The target is phosphoglycerate mutase from Pseudomonadota.

Target sequence: MSLLLIRHGETALNVARVLQPAATPLSERGIAQAEALAARLATMDVRAIVSSDLPRALRTAQAIAAATGAPIETTPLLQERNFGDWRGQPYDTMPVDPLTMTGAPPGGESVAVFAQRVAAAFAHVVQRRAALGGTLAVVTHGLVIRALLAAHVRLDEGVAPPGHLGNTGLSVIDAQAPHRASLVDCTAHLRPDVRDDARALSGG

Starting minibinder: QPSPERRRKGERLIRNLRIHADEVGDPEYLSVLDELEADYERTGRLNRAILRRVNQAMDRNYERRLARQ

Predicted structure:
């Protein structure tokens, strides 16, 4: 009985290193990545999917639903950190590193506010999985997964925190506290032609 | 002058935006995307101000679609 943490598939704005607007769609490669992940999950007895309501996450979840038959629930709690007025701008032109800054961009979330929302999202998916009695897939974004791994997941001895989170990267988390991870950011389902681009943004 | 790699990335970005804009059919989004493409063809670079306006049009269309549910 597990929580599966999944980052959405590639977007063209990930590759271009742009802080993404809410409506950003998966790229053609991102759709292919989502389908490869979905084929992997088809053998893992996924009973339900909880997804960020942002289109790039939902489209990834829809591929999983098509392969597994699992129903999708969406929630804004799983949205990427809100960068407010900075969305739509190239990452490299920002006055500070947006992926490491602690303060709030105008109209956005500070790290503290974001962390509180991620804690609420984690409580929600833990409760949803408990009521389900089976494996729950969670489709979300890079900074959300990084925050979950840092604050809510126990890494096993010898399992290193990832330096880069891959599009459609799969983490397998024990549903019961202390929520030990048996797998972190695995992209083994991706063939070379749709392999994760390590230079693309892992969040934003 | 942008490198061949940066030019390929710009072209992929514009192509994926065009696919999405054509699919949703929003006149504002299509119009601003036309402007981005024309500027890109002229300069070889993604104009940040125009790209921001494309992203805003994309989000306004999305918000309107949610409101129609």
């Amino acid at each position: 009985m597990s929580l599966l943490l999944i980052r959405h598939g590639e977007t063209a704005l990930n590759v271009a290193r742009v802080l993404q607007p809410a409506a950003t769609p998966l790229s053609e490669r991102g759709i292919a990545q989502a389908e490869a992940l979905a084929a992997r999950l088809a053998t893992m007895d996924v009973r339900a999917i909880v997804s960020s309501d942002l289109p790039r996450a939902l489209r990834t979840a829809q591929a999983i639903a098509a392969a597994t038959g699992a129903p999708i629930e969406t929630t804004p709690l799983l949205q990427e950190r809100n960068f407010g007025d900075w969305r739509g701008q190239p990452y490299d032109t920002m006055p500070v590193d947006p992926l490491t800054m602690t303060g709030a961009p105008p109209g956005g979330e500070s790290v503290a506010v974001f962390a509180q929302r991620v804690a609420a999202a984690f409580a929600h998916v833990v409760q949803r999985r408990a009521a389900l009695g089976g494996t729950l897939a969670v489709v979300t974004h890079g900074l959300v997964i990084r925050a979950l791994l840092a604050a809510h997941v126990r890494l096993d001895e010898g399992v290193a925190p990832p330096g880069h989170l891959g599009n459609t990267g799969l983490s397998v988390i024990d549903a019961q506290a202390p929520h030990r991870a048996s797998l972190v950011d695995c992209t083994a389902h991706l063939r070379p032609d749709v392999r994760d681009d390590a230079r693309a943004l892992s969040g934003g | 002058q942008p490198s061949p790699e940066r030019r390929r990335k710009g072209e992929r970005l514009i192509r994926n935006l065009r696919i999405h804009a054509d699919e949703v059919g929003d006149p504002e989004y299509l119009s601003v995307l036309d402007e981005l493409e024309a500027d890109y063809e002229r300069t070889g670079r993604l104009n940040r101000a125009i790209l921001r306006r494309v992203n805003q049009a994309m989000d306004r269309n999305y918000e309107r679609r949610l409101a129609r549910q």

All structures and binding outcomes here are computed predictions, and none has been checked by experiment.

## Mutant 1

Is the mutant with p.Asn16Asp and p.His20Leu predicted to be an improvement or a regression over the starting design?

Result: A predicted regression. Both positions lie in the binder's first helix. Asn16 rests against target Ser27 and hydrogen-bonds to the backbone of target Glu28, while His20 lies on target Pro25. The mutant cannot be placed reliably, so its contacts are unknown and neither edit can be singled out.

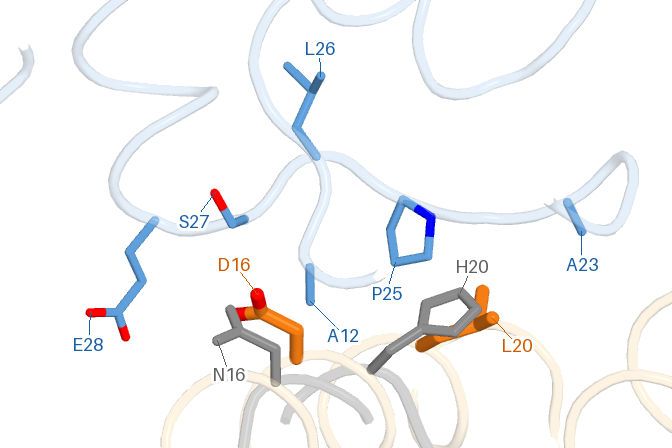
Edits p.Asn16Asp and p.His20Leu near target Pro25, Ser27 and Glu28, with old side chains gray, new ones orange and target residues blue. Here and below, any dashes link polar atoms that lie close in one sampled model; the text goes by what most predictions agree on, which may be fewer bonds.

## Mutant 2

With p.Leu13Ser and p.Tyr62Val, would you expect a stronger or weaker binder?

Result: Weaker, by prediction. Binder Leu13, in the first helix, meets target Ala12 and Leu13, and binder Tyr62, in the third, covers target Ala23 and Pro55. Both replacements are smaller and may give up nonpolar surface, but no dependable model of the complex shows this.

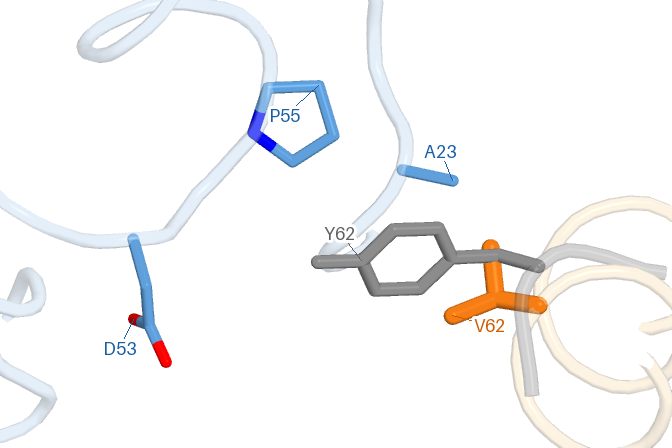
Edit p.Tyr62Val, laid onto the earlier design's pose, near target Ala23, Asp53 and Pro55.

## Mutant 3

Is the mutant with p.Arg48Tyr and p.Tyr62Lys modelled to bind more or less avidly than the starting design?

Result: Less avidly in the model. Arg48, in the binder's third helix, leans on target Pro90 and Thr93. At binder position 62, a flexible, charged lysine may be a poor substitute for a ring lying against proline. The binding geometry is unresolved, however, and either edit could be responsible.

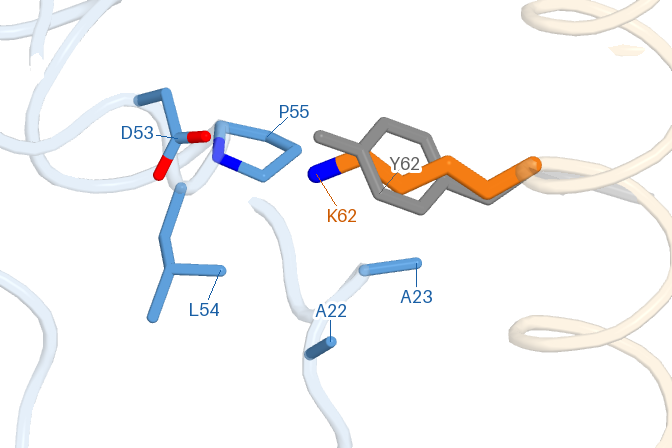
Edit p.Tyr62Lys, laid onto the earlier design's pose, near target Ala22, Ala23 and Pro55.

## Mutant 4

Are p.Leu13Met and p.Arg48Lys together predicted to harm or help the complex?

Result: Harm is predicted. Methionine keeps binder position 13 nonpolar, and lysine keeps position 48 positive. Even so, the original contacts, with target Ala12 and Leu13 and with target Pro90 and Thr93 respectively, give way to an uncertain placement that offers no explanation.

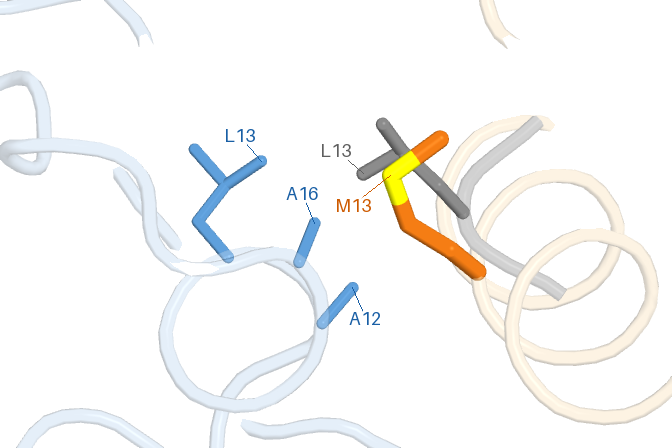
Edit p.Leu13Met near target Ala12, Leu13 and Ala16.

## Mutant 5

Going by predicted binding, would I regret ordering p.Leu51Tyr?

Result: Probably, as computed binding gets worse. Leu51, in the binder's third helix, only grazes target Val18. A larger ring with a polar tip may not fit here, though the mutant's position on the target is too doubtful to confirm that.

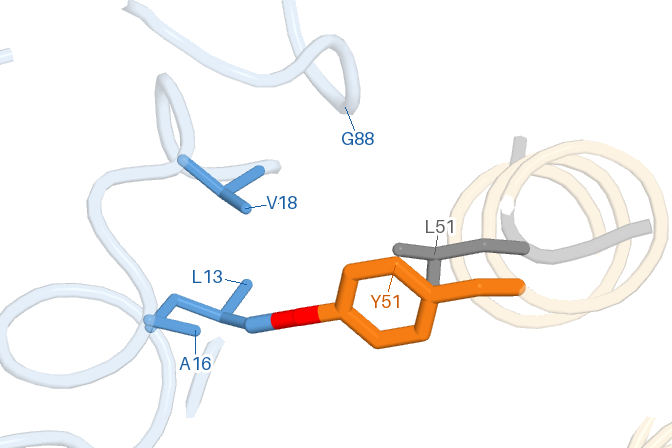
Edit p.Leu51Tyr near target Leu13, Ala16, Val18 and Gly88.

## Mutant 6

Claim: p.Lys9Tyr gives a better predicted binder than the starting design. Agree or disagree?

Result: Disagree; it is predicted to bind worse. Lys9, in the binder's first helix, lies against target Val15 and near the positive target Arg199. Tyrosine removes that pairing of like charges, yet no trustworthy arrangement emerges. Removing an apparent repulsion is not enough in this case.

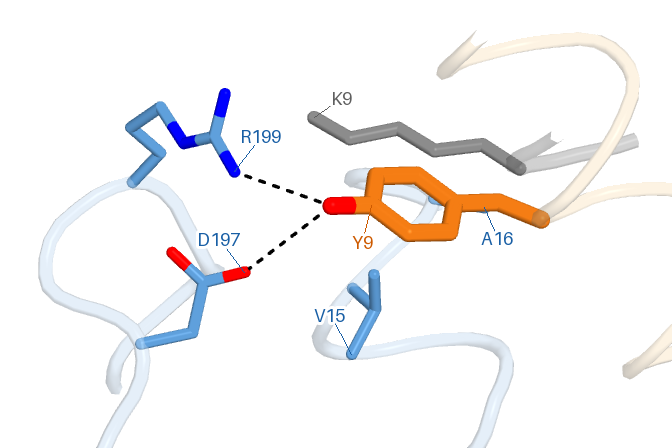
Edit p.Lys9Tyr near target Val15, Asp197 and Arg199.

## Mutant 7

Do p.Arg12Gln and p.Arg52His amount to an improvement or a regression in modelled binding?

Result: A modelled regression. Binder Arg12, in the first helix, brushes target Val15, and binder Arg52, in the third, brushes target Gly88 and Gln89. The edits shorten both side chains and reduce positive charge. The faint original contacts do not explain the loss, and the new ones cannot be determined.

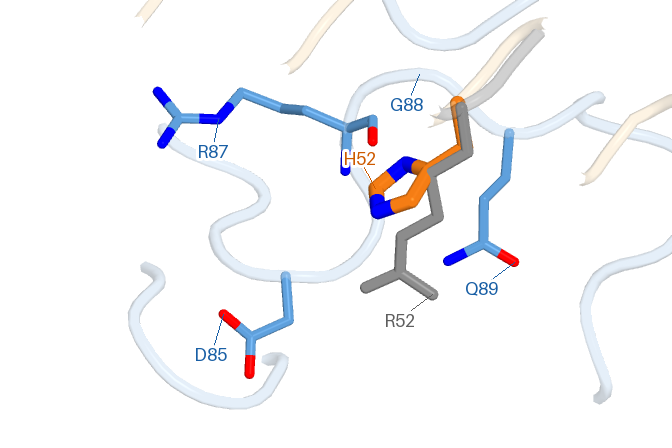
Edit p.Arg52His, laid onto the earlier design's pose, near target Arg87, Gly88 and Gln89.

## Mutant 8

If p.Asn16Asp is made alone, would you expect stronger or weaker binding?

Result: Much stronger, by prediction, and this becomes the best design so far. Binder Asp16 keeps the asparagine's contact with target Ser27 and its hydrogen bond to the Glu28 backbone, and adds target Ala12. Elsewhere, binder Arg12 settles against target Arg29 despite their like charges, and binder Leu13 loses target Leu13.

A carboxylate is a good acceptor for a backbone NH, which may outweigh the nearby negative side chain of target Glu28. Since mutant 1 differs from this one only by p.His20Leu, that edit looks costly.

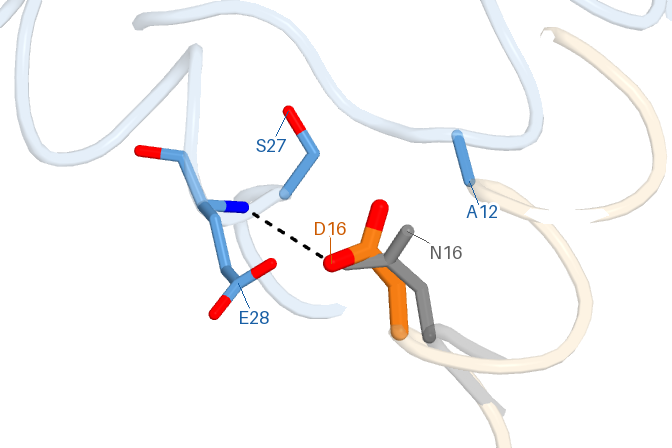
Edit p.Asn16Asp near target Ala12, Ser27 and Glu28.

## Mutant 9

With p.Leu13Met and p.Arg52Gln added, is predicted binding more or less avid than in the best design so far?

Result: More avid in the prediction, and both edits are kept. Binder Leu13 rests on target Ala12, whereas Met13 lightly touches target Ala12, Leu13 and Ala16. Binder Arg52 lies against target Gln89, whereas Gln52 only skims Gly88 and Gln89. Binder Leu17 gains contact with target Ala12.

Flexible methionine may let the helix settle differently, but these light contacts do not clearly explain the gain. The same edit appears in mutant 4 with a different partner and background, so it cannot take the credit alone.

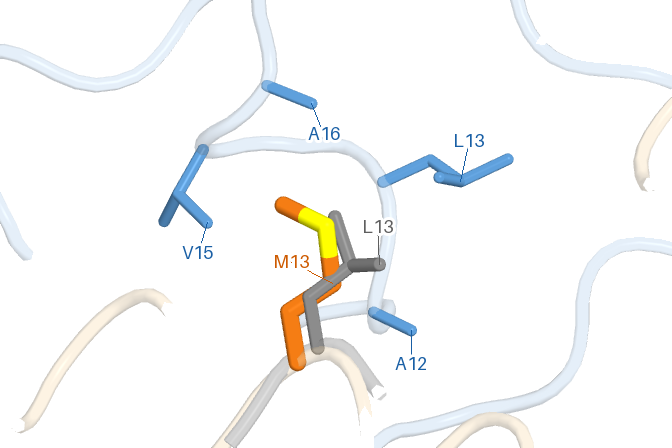
Edit p.Leu13Met near target Ala12, Leu13, Val15 and Ala16.

## Mutant 10

Are p.Gln1Gly and p.Asp59Glu expected to be harmful or helpful to the complex?

Result: Helpful, as computed, and both are carried forward. Binder position 1, at the chain's tip, has no lasting target contact either way. Asp59, in the binder's third helix, sits on target Pro21 and hydrogen-bonds to the backbone of Ala22 and Ala23. Glu59 lies against Pro21 and Ala22, keeps the Ala22 bond, loses the Ala23 bond and forms a salt bridge with target Arg87. Its extra reach is the likelier source of the gain, though the edits are not separated.

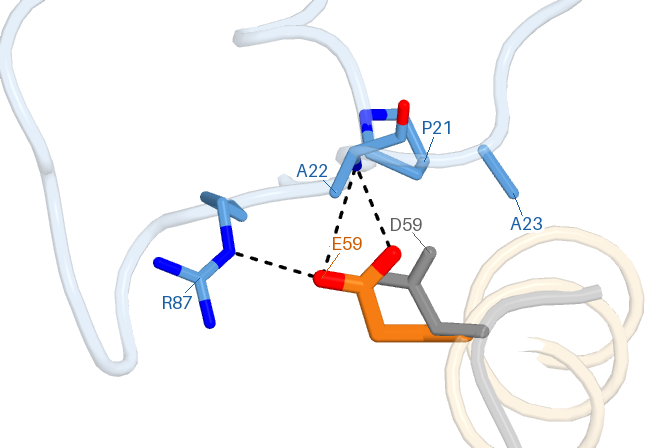
Edit p.Asp59Glu near target Pro21, Ala22, Ala23 and Arg87.

## Mutant 11

If the predictions hold, would I regret ordering the mutant with p.Glu5Trp and p.Leu17Phe?

Result: Very likely; predicted binding gets much worse. Both edits enlarge side chains in the binder's first helix. Position 5 makes no persistent target contact before or after. Binder Leu17 meets target Ala12 and Leu13, while Phe17 meets only Leu13. Binder Met13 gains target Ala16, and binder Arg48 gains target Pro90. The rings may disturb the helix's fit, but these small shifts hardly account for so large a drop.

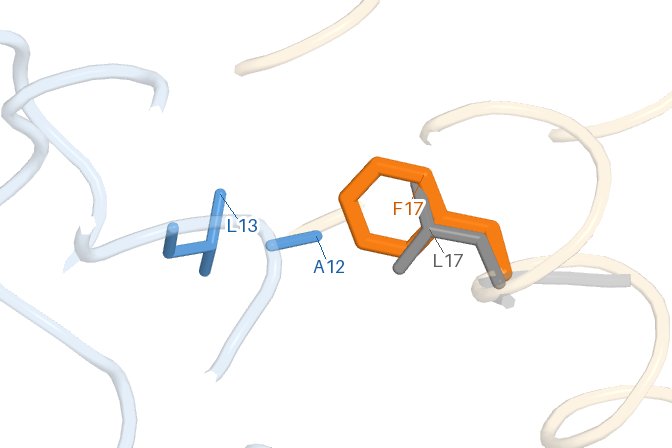
Edit p.Leu17Phe near target Ala12 and Leu13.

## Mutant 12

Claim: with p.Lys9Glu and p.Glu59Met, predicted binding surpasses the best design so far. Agree or disagree?

Result: Disagree; it is predicted to be far worse. Binder Lys9 grazes target Val15 and Asp197. Glu9 forms a salt bridge with target Arg199 but sits near the negative Asp197. Binder Met59 still covers target Pro21 and Ala22, but loses both the backbone hydrogen bond and the Arg87 salt bridge. Binder Arg12 also leaves target Arg29. Losing the carboxylate at 59 is a plausible cause, although Glu9 may contribute.

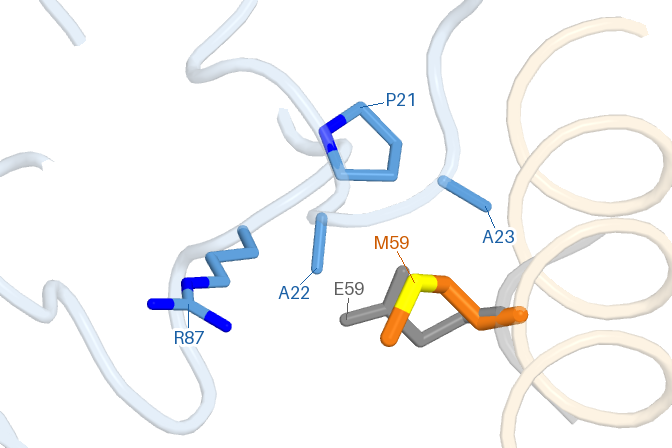
Edit p.Glu59Met near target Pro21, Ala22, Ala23 and Arg87.

## Mutant 13

Taken together, are p.Lys9Tyr, p.Arg15His and p.Asn55Tyr a predicted improvement or regression?

Result: A regression in predicted binding. Binder Tyr9 lies more fully on target Val15 than the lysine does. In the same helix, His15 touches and hydrogen-bonds to target Glu28, replacing the salt bridge from Arg15. In the binder's third helix, Asn55 meets target Pro21 and Gly88 and hydrogen-bonds to the Gly88 backbone. Tyr55 loses that bond but extends to target Leu13 and Val18. Binder Gln52 now bonds to the Gly88 backbone, and binder Leu17 loses target Ala12.

The lost salt bridge may matter, and Tyr9 also fares poorly in mutant 6, but no edit is isolated here.

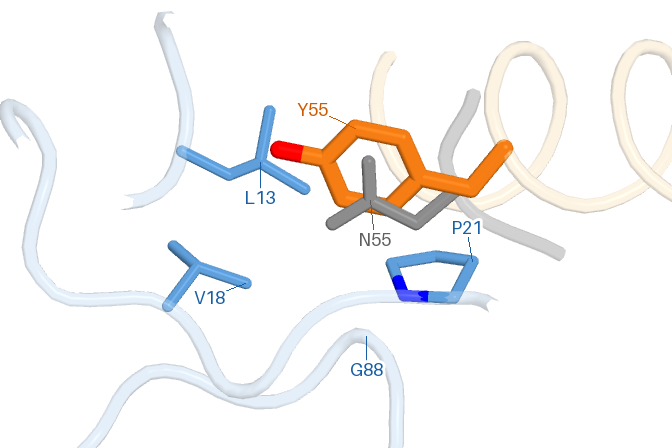
Edit p.Asn55Tyr near target Leu13, Val18, Pro21 and Gly88.

## Mutant 14

Would you expect p.Glu59Gln to give a stronger or weaker binder than the best design so far?

Result: Much weaker in the model. Binder Gln59 retains contact with target Pro21 and the hydrogen bond to the Ala22 backbone, but no longer rests against Ala22 or forms the Arg87 salt bridge. Glutamine is nearly the same shape as glutamate, so this single edit points to the negative charge as the important feature. That reading also fits the methionine in mutant 12.

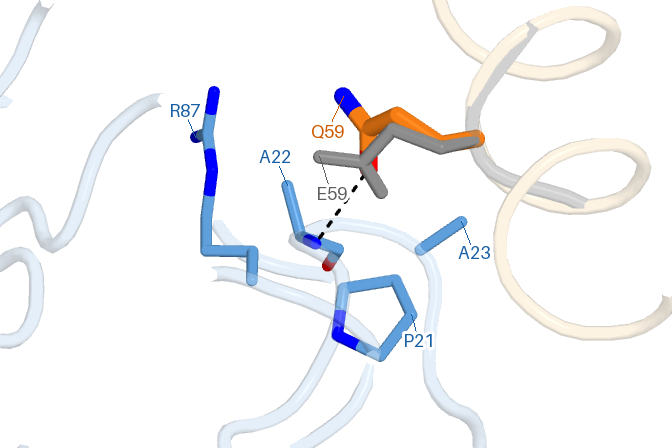
Edit p.Glu59Gln near target Pro21, Ala22, Ala23 and Arg87.

## Mutant 15

Is the mutant with p.Glu41Asn, p.Asn55Leu and p.Gln56Ala computed to bind more or less avidly than the best design so far?

Result: More avidly, as computed, and all three edits are kept. Binder positions 41, in the second helix, and 56, in the third, make no regular target contact before or after. Binder Leu55 gives up the asparagine's contacts with target Pro21 and Gly88, including the hydrogen bond, and rests on target Leu13. Binder Met58 gains target Thr24, while binder Arg12 and Leu17 lose target Arg29 and Ala12 respectively.

A nonpolar leucine pairing may be worth more than the lost bond. Leucine and alanine also favor helices, so the gain could be shared.

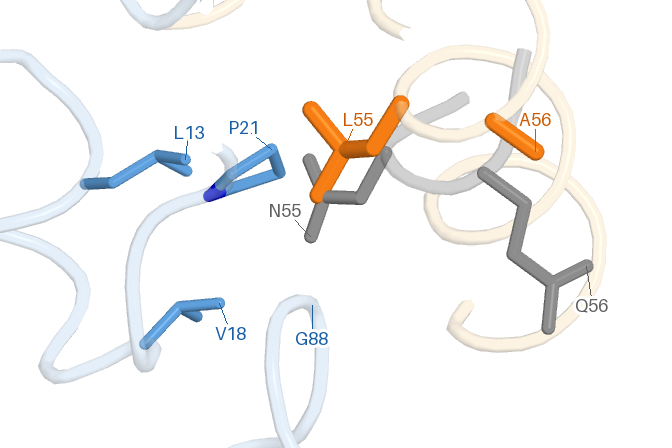
Edits p.Asn55Leu and p.Gln56Ala, with target Leu13, Val18, Pro21 and Gly88.

## Mutant 16

Are p.His20Phe and p.Leu55Glu predicted to harm or help the complex?

Result: They are predicted to do considerable harm. Binder Phe20 lies on target Pro25, as the histidine does. Binder Glu55 keeps target Leu13 and adds Pro21 and Gly88, but places a charge in largely nonpolar surroundings with no salt bridge. Binder Asp16 gains target Ala12, while binder Lys9, Arg15 and Met58 lose their packing against target Val15, Glu28 and Pro21 respectively. The unpaired charge may be costly, as may the loss of histidine's polar ring.

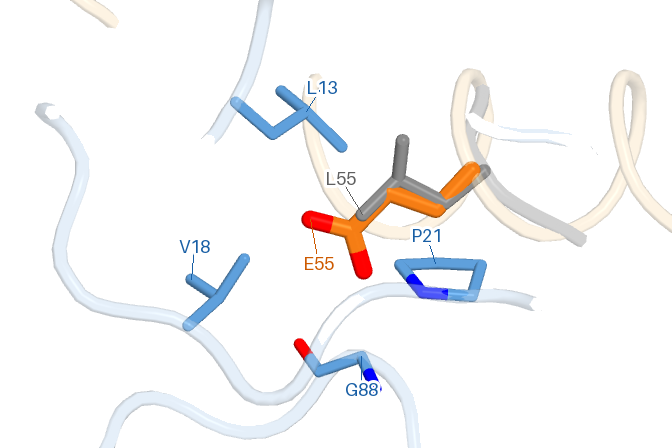
Edit p.Leu55Glu near target Leu13, Val18, Pro21 and Gly88.

## What the predictions favor

The best design overall is mutant 15, which has a confidently modelled interface and is predicted to bind far better than the start. It carries p.Gln1Gly, p.Leu13Met, p.Asn16Asp, p.Glu41Asn, p.Arg52Gln, p.Asn55Leu, p.Gln56Ala and p.Asp59Glu.

Final sequence: GPSPERRRKGERMIRDLRIHADEVGDPEYLSVLDELEADYNRTGRLNRAILQRVLAAMERNYERRLARQ

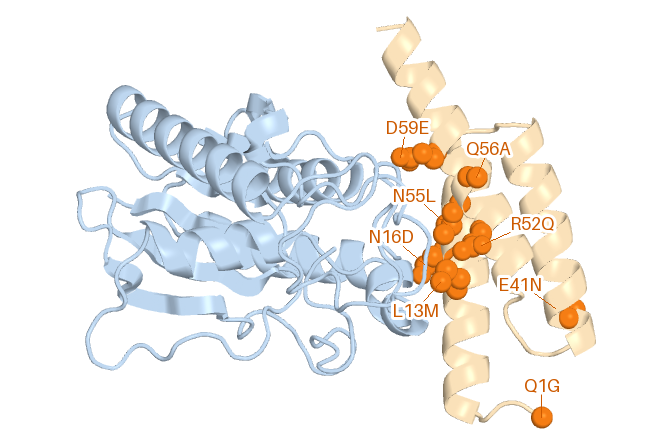
The whole final complex, with the target pale blue, the binder pale orange and side chains that differ from the start as orange spheres.

The predictions most clearly favor two acidic binder residues that hydrogen-bond to the target's backbone: Asp16 at target Glu28, and Glu59 at target Ala22 and Ala23. The salt bridge from Glu59 to target Arg87 is absent from the final model, so the evidence for the charge is firmer than that for this particular partner.

Around these, the favored design sets nonpolar side chains on nonpolar patches. Binder Met13 meets target Ala12 and Leu13, binder Leu55 meets target Leu13, and binder Met58 and Tyr62 cover the target's Pro21 to Thr24 loop, with Tyr62 also reaching Pro55. Binder His20 stays on target Pro25, binder Arg15 and Ile19 hold target Glu28, and binder Glu5 pairs with target Arg199. None of these is tested in isolation.

The predictions argue against neutral replacements for binder Glu59, leucine at 20, and tyrosine at 9 or 51. With less certainty, since the edits come in groups, they also discourage a ring at 17, a charge at 55 and the removal of Arg15 or Tyr62.